User: The target is the phage tail assembly protein from Alloalcanivorax xenomutans.
Target sequence: MAQDATTITVKLDYPVSLYDEFERREYNVTELELPKRLKAKHLRALDSAQGEISQTLALLVSITGYPKSVIDELDAEDLEKLGDALEVPLANGQETGPT
Starting nanobody, numbered sequentially along the chain: QVQLQESGGGLVQPGGSLRLSCAASGSTSSIYRMGWYRQVPGKERELVATIDTGGRTKFADSARGRFTISRGNAKNTVYLQMNNLKPEDTAVYYCWSKGLGVFGEQTWGQGTQVTVSS

A model of the two together, with the target as the first chain:
């Protein structure tokens, strides 16, 4: 399927596999799609979180639609990859530090 | 807040070696990745080498094979061992650190001059 040109796919080095008891649903996540442009509705998720990691996780729940139970299981290496990928949309039009 | 203090720069002949050190202080538990960038006057800062809390490294192509990066026992210090130095390695070397995720704090040191000249 041709992917929407408005997203970036990030493959996980450490896939998440779990059964979510609230949704009664199995998740087997090997990659996440991130929007190339963040919308205000996604940034609103930051208002409910305190701290750098918590805000990053809240943003990921909002933009991916995966439940918190799945996002909370991301490996730190993958969280770094996802955070790096999201810095590009946030820093659009500016020179940024290291990648 | 994190503060970074570099040491170990200087003048060295081509083919020589230098070891840079960077000590972090302050809220160091928030650091996920630390390392080194360098800047030649008139150019943008460029990656040299970084290392994360798990010991995983990233290197610029120009540094791979000649430079190594390691963390000290307390994890608040990183070292850059630079071997077989070349005139093109001449630059100001900046220690750098970053917390995890989009909102992780980024911090730069003041820089230390490395000059490779005969």
């Amino acid at each position: 399927m041709a992917q929407d040109a408005t997203t970036i796919t990030v493959k996980l080095d450490y896939p998440v596999s779990l059964y979510d008891e609230f949704e009664r649903r199995e998740y087997n996540v090997t990659e996440l799609e991130l929007p190339k442009r963040l919308k205000a509705k996604h940034l609103r998720a930051l208002d409910s979180a305190q701290g750098e990691i918590s805000q990053t996780l809240a943003l990921l729940v909002s933009i991916t639609g995966y439940p918190k139970s799945v996002i909370d299981e991301l490996d730190a290496e993958d969280l770094e990859k996802l955070g790096d990928a999201l810095e590009v949309p946030l820093a659009n039009g500016q020179e940024t530090g290291p990648t | 807040q994190v503060q970074l203090q570099e040491s170990g720069g200087g003048l060295v002949q081509p083919g020589g070696s230098l070891r840079l050190s960077c000590a972090a202080s302050g809220s160091t538990s928030s650091i996920y990745r630390m390392g080194w960038y360098r800047q030649v006057p008139g150019k943008e800062r460029e990656l040299v080498a970084t290392i994360d809390t798990g010991g995983r490294t990233k290197f610029a192509d120009s540094a791979r094979g000649r430079f190594t990066i390691s963390r000290g026992n307390a994890k608040n210090t990183v070292y850059l061992q630079m071997n077989n130095l070349k005139p093109e390695d001449t630059a100001v070397y900046y220690c750098w650190s970053k917390g995890l995720g989009v909102f992780g704090e980024q911090t730069w040191g003041q820089g230390t001059q490395v000059t490779v000249s005969s």

Reply: All the structures and binding effects discussed here come from computation, not from measurement.

User: What does the first trial, F103S in the nanobody's CDR3, do?

Reply: Predicted binding is much weaker. In the starting design, F103 rests against the target's helical residues L46, E52, Q55 and T56. With serine, the model cannot place the nanobody reliably, probably because a small polar side chain cannot cover the surface that the ring does. The starting design remains the template, the best design so far, on which each mutation is made.

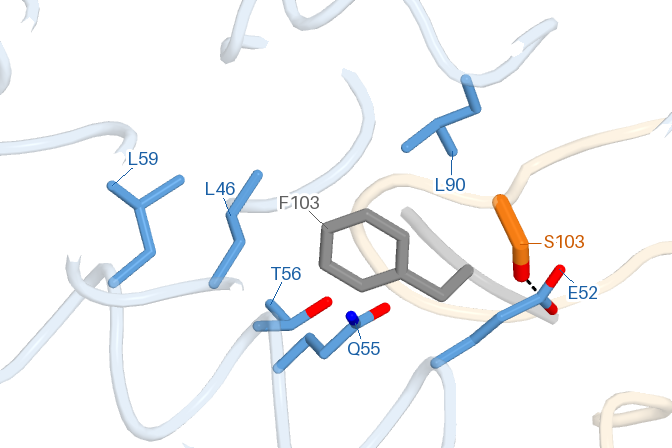
F103S near target L46, E52, Q55 and T56, with the old side chain in gray, the new one in orange and target residues in blue. Dashes in these pictures mark polar contacts in a single prediction; the text follows the consensus of the predictions, so the two can differ.

User: What about L100N, in the same loop?

Reply: The modelled interface deteriorates sharply. L100 lies against target A76, L79 and E80, and the variant has no dependable docking position. Asparagine is close to leucine in size, so the likely problem is a polar amide on a largely nonpolar patch. Leucine stays.

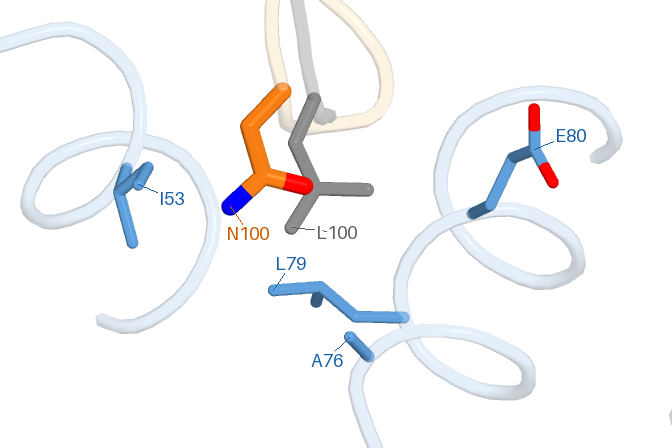
L100N laid onto the template's pose, beside target I53, A76, L79 and E80.

User: And G104D?

Reply: It is predicted to diminish binding. G104, also in CDR3, only grazes target E52. Aspartate could bring a negative charge near that glutamate, but the variant's placement is uncertain, so repulsion is only a possible explanation. The template keeps glycine.

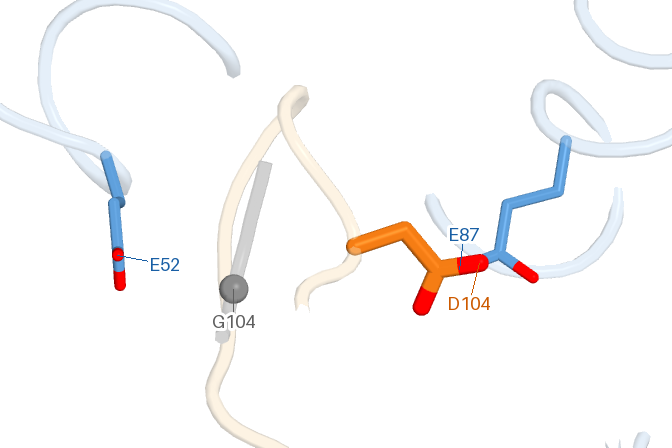
G104D laid onto the template's pose, with target E52 and E87.

User: How does G104A compare with the template?

Reply: Predicted binding is about the same. Alanine makes no lasting contact with the target, though the nanobody shifts. Its K98 gains a salt bridge to target D84, L100 trades target A76 for I53, V102 reaches target L59, and F103 loses target T56. These changes may cancel out. A methyl group seems tolerable here, but the mutation is not carried forward.

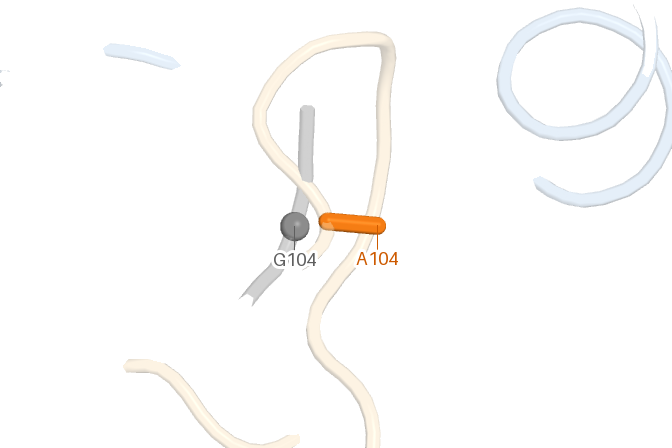
G104A with the old binder laid onto the new pose, where no target residue is close enough to be drawn.

User: What happens with V102F in CDR3?

Reply: This mutation is predicted to boost binding greatly. Valine touches target G83, L86 and L90, and its backbone hydrogen-bonds to target T56. Phenylalanine keeps that bond and the contacts with G83 and L86, gives up L90, and adds packing against T56, L59, L60, L82 and V88. The ring appears to fill a hydrophobic pocket that valine is too short to occupy fully. The nanobody's L100 also picks up target I53. The V102F design becomes the template.

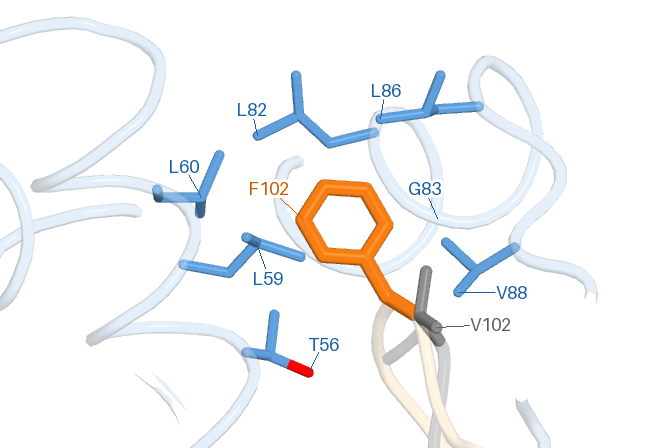
V102F among target T56, L59, L60, L82, G83, L86 and V88.

User: What does E105Y do on that template?

Reply: Predicted binding is weaker. E105 in CDR3 has only marginal contact with target E52, whereas tyrosine lies against target N92, in a loop, and G93. Those contacts do not explain the decline, but they show that touching more of the target need not help. E105 is retained.

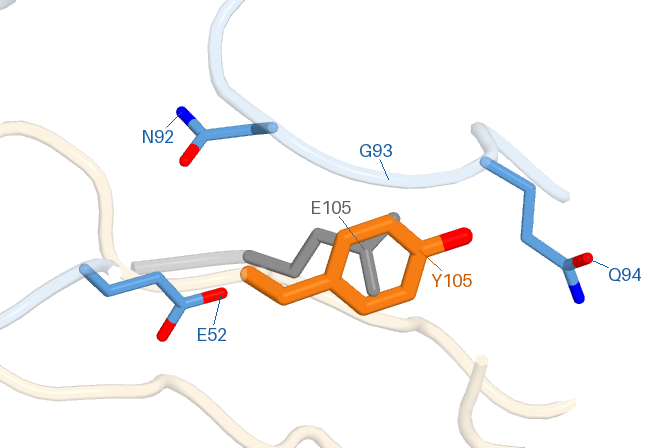
E105Y with target E52, N92, G93 and Q94.

User: And F103V?

Reply: The modelled interface deteriorates badly. In this template, F103 spans target L46, E52, Q55, T56, L59 and V88, and valine leaves the model unsure where the nanobody sits. Since valine is nonpolar and serine is polar, their shared shortcoming is probably the missing large ring. F103 stays.

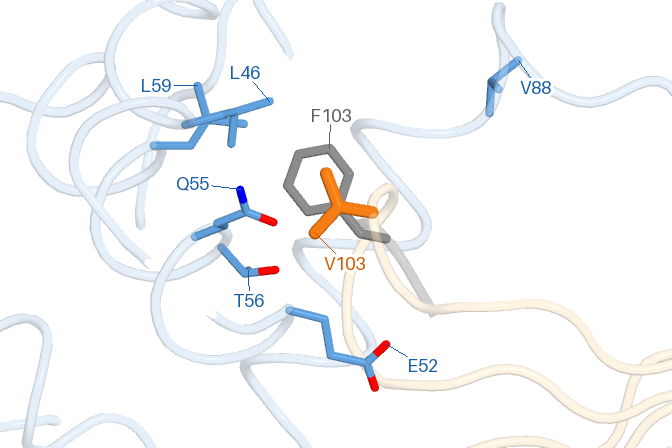
F103V near target L46, E52, Q55, T56, L59 and V88.

User: How does L100P fare?

Reply: It is predicted to diminish binding severely, and no reliable complex emerges. Leucine here contacts target I53, A76, L79 and E80. Proline has less reach and restricts the backbone, so it may both uncover that patch and distort CDR3. The template is unchanged.

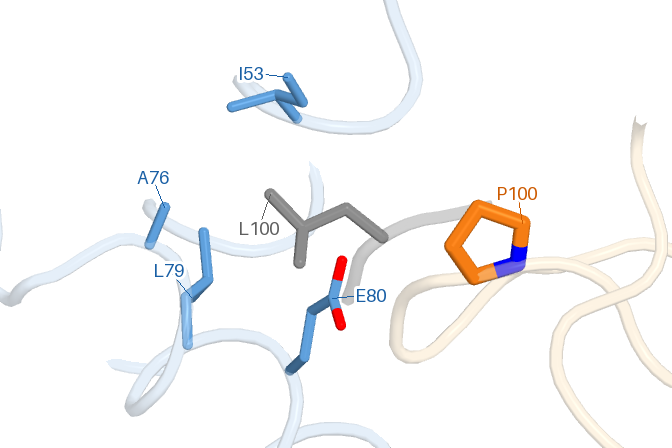
L100P beside target I53, A76, L79 and E80.

User: What is the effect of F102I?

Reply: Predicted binding is far weaker. Isoleucine keeps target L59, G83 and L86 and touches L90, much like the original valine. It loses the packing on T56, L60, L82 and V88, along with the backbone hydrogen bond to T56. Hydrophobicity alone seems insufficient, with the pocket favoring the ring's size and shape. F102 is kept.

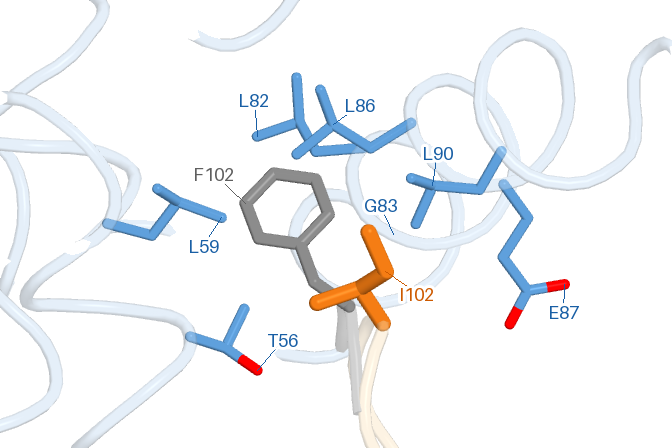
F102I among target T56, L59, L82, G83, L86 and L90.

User: What about R33S, in CDR1?

Reply: The modelled interface deteriorates greatly. R33 leans on target E80 and forms a salt bridge with it. Serine has neither the length nor the positive charge to do so, which plausibly explains why the variant has no well-defined binding position. Arginine stays.

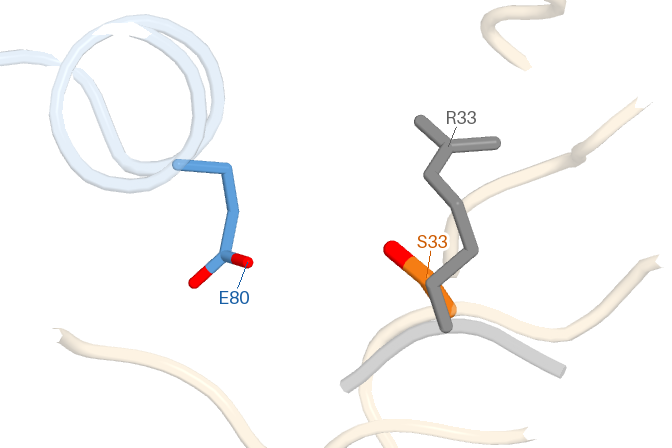
R33S near target E80.

User: And L100F?

Reply: Predicted binding is much weaker, with no trustworthy placement of the nanobody. Phenylalanine is hydrophobic, but may be too bulky for the space leucine occupies among target I53, A76, L79 and E80. Together with asparagine and proline, it suggests that this site selects for shape as well as nonpolar character. L100 remains.

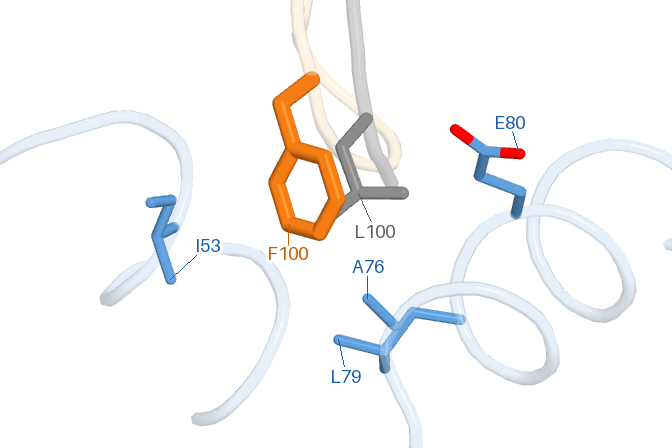
L100F beside target I53, A76, L79 and E80.

User: What does D52T do in the nanobody's CDR2?

Reply: The modelled interface improves greatly. Aspartate holds a negative charge close to target E77 and E80, whereas threonine hydrogen-bonds to E77 and packs against E80. The nanobody also repositions: its Y32 gains packing and a hydrogen bond with target E77, and R33 gains a salt bridge to target D84. In exchange, R33 no longer packs against E80, nor the nanobody's R56 against E77. Replacing repulsion with a well-fitting polar group probably accounts for the gain. The template now carries V102F+D52T.

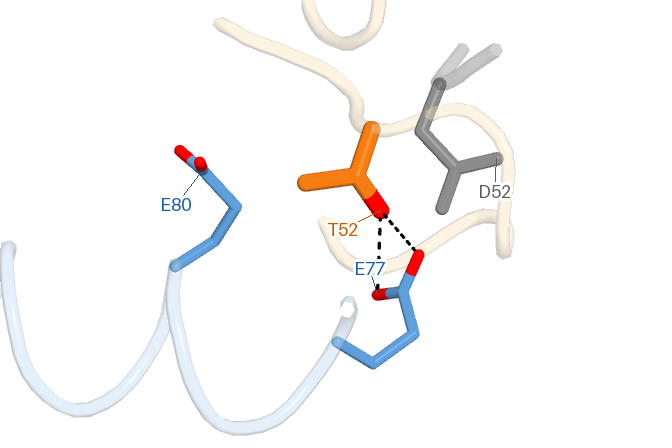
D52T with target E77 and E80.

User: What happens with T52L?

Reply: It is predicted to diminish binding markedly. Leucine keeps neither threonine's hydrogen bond to target E77 nor its packing on E80, and finds no stable contact of its own. The nanobody also loses Y32's packing on E77, G54's backbone hydrogen bond to E77, and L100's contact with target A76. Leucine is uncharged too, so simply removing the acid appears not to be enough. Threonine is retained.

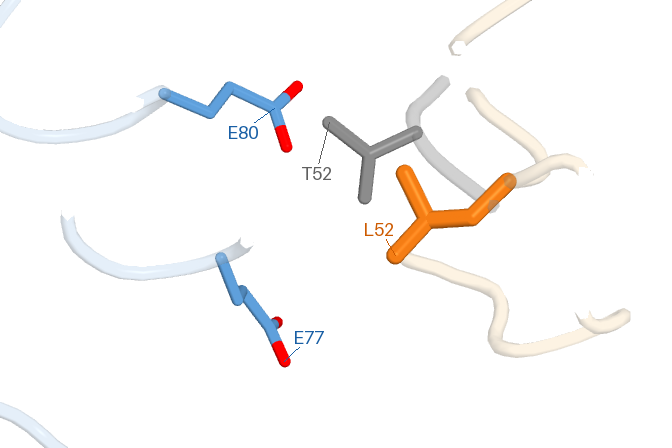
T52L near target E77 and E80.

User: How about G54N, also in CDR2?

Reply: Predicted binding is far weaker. Glycine hydrogen-bonds to target E77 through its backbone. Asparagine also hydrogen-bonds to E77 and packs against it, but the nanobody's T52 loses its packing on target E80. The side chain may disturb the loop's close fit, although the contacts hardly explain so large a drop. Glycine stays.

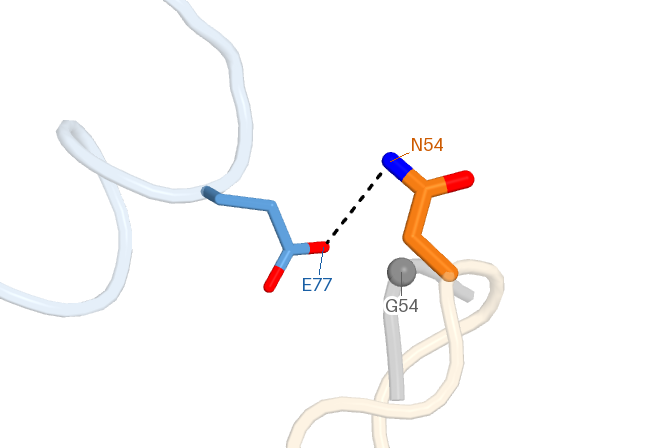
G54N beside target E77.

User: And T52S?

Reply: The modelled interface deteriorates substantially. Serine preserves the hydrogen bond to target E77 but lacks threonine's methyl group and no longer packs against E80. The nanobody's L100 also loses target L79. Elsewhere, R33 packs on E80 again, framework W108 touches target G97, and E105 moves away from the like-charged target E52, yet these do not compensate. Position 52 seems to need both a hydroxyl and a little bulk, so T52 is kept.

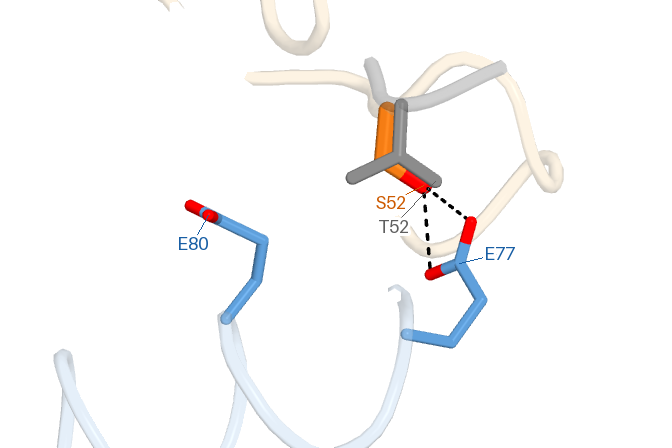
T52S with target E77 and E80.

User: What does F103I do?

Reply: Predicted binding is much weaker. The template's F103 covers target L46, E52, Q55, T56 and L59, while the isoleucine variant cannot be docked with confidence. As with valine, a branched aliphatic side chain apparently cannot stand in for the broad, flat ring. Phenylalanine remains.

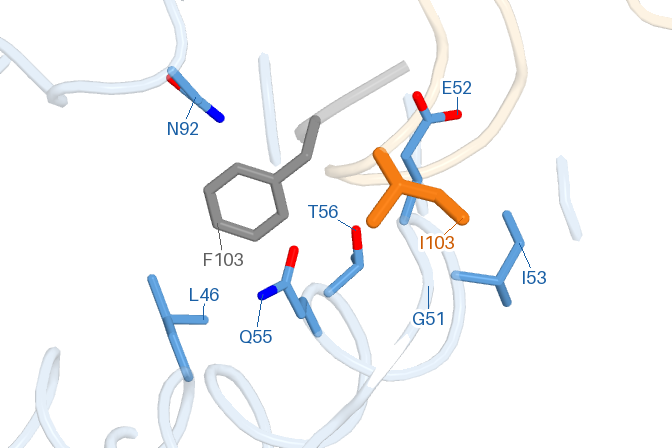
F103I laid onto the template's pose, near target L46, E52, I53, Q55 and T56.

User: And R33L?

Reply: This mutation is predicted to diminish binding sharply. Arginine now forms salt bridges with target E80 and D84. Leucine rests against E80 but cannot pair with either acid, and the nanobody's T52 loses its packing on E80. Taken with the serine result, this points to the value of a long, positively charged side chain. R33 stays.

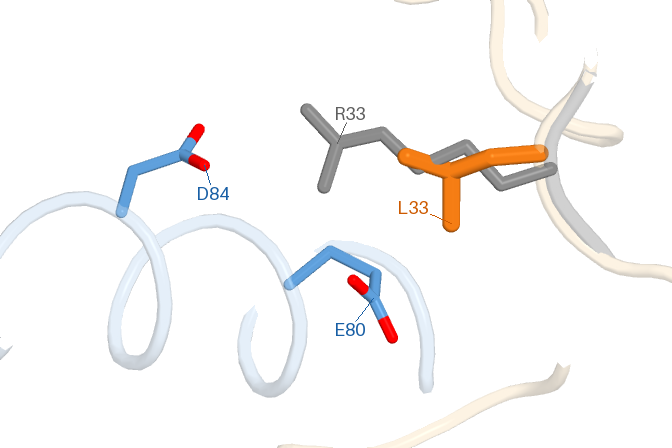
R33L near target E80 and D84.

User: Which design is best overall?

Reply: It is the template with V102F+D52T, whose predicted binding is far stronger than the starting nanobody's and whose interface is modelled with confidence.
Its sequence is: QVQLQESGGGLVQPGGSLRLSCAASGSTSSIYRMGWYRQVPGKERELVATITTGGRTKFADSARGRFTISRGNAKNTVYLQMNNLKPEDTAVYYCWSKGLGFFGEQTWGQGTQVTVSS

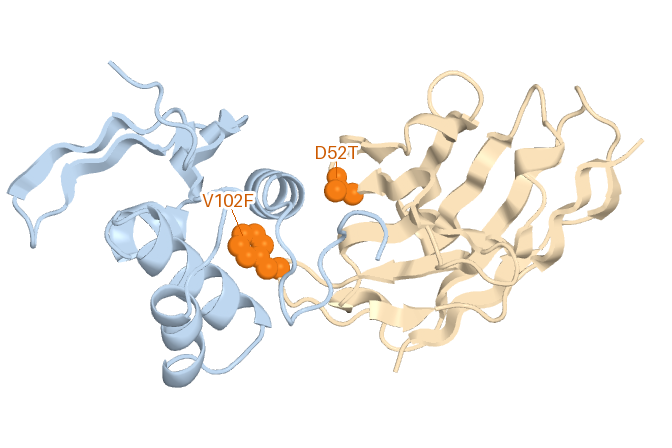
The whole final complex, with the target in pale blue, the nanobody in pale orange and the side chains changed by V102F+D52T as orange spheres.

User: What does this target want from a binder?

Reply: The predictions favor closely fitted hydrophobic side chains in CDR3. The nanobody's F102 fills the pocket around target T56, L59, L60, L82, G83 and L86, F103 covers target L46, E52, Q55, T56 and L59, and L100 fits among target I53, A76, L79 and E80. Phenylalanine does best of the residues tried at 102 and 103, and leucine at 100.

For the target's acidic stretch of E77, E80 and D84, they favor positive charges and compact hydrogen-bonding groups. The nanobody's R33 pairs with E80 and D84, T52 offers a hydroxyl to E77 while packing on E80, and G54 reaches E77 through its backbone. Y32 hydrogen-bonds to E77, R56 and K58 pair with D84, and K98 pairs with E80, though no trial mutates these residues.

The predictions argue against smaller side chains at nanobody positions 102 and 103, asparagine, proline or phenylalanine at 100, and losing the arginine at 33. They also disfavor aspartate at 52 or 104, leucine or serine at 52, and added bulk in the form of N54 or Y105.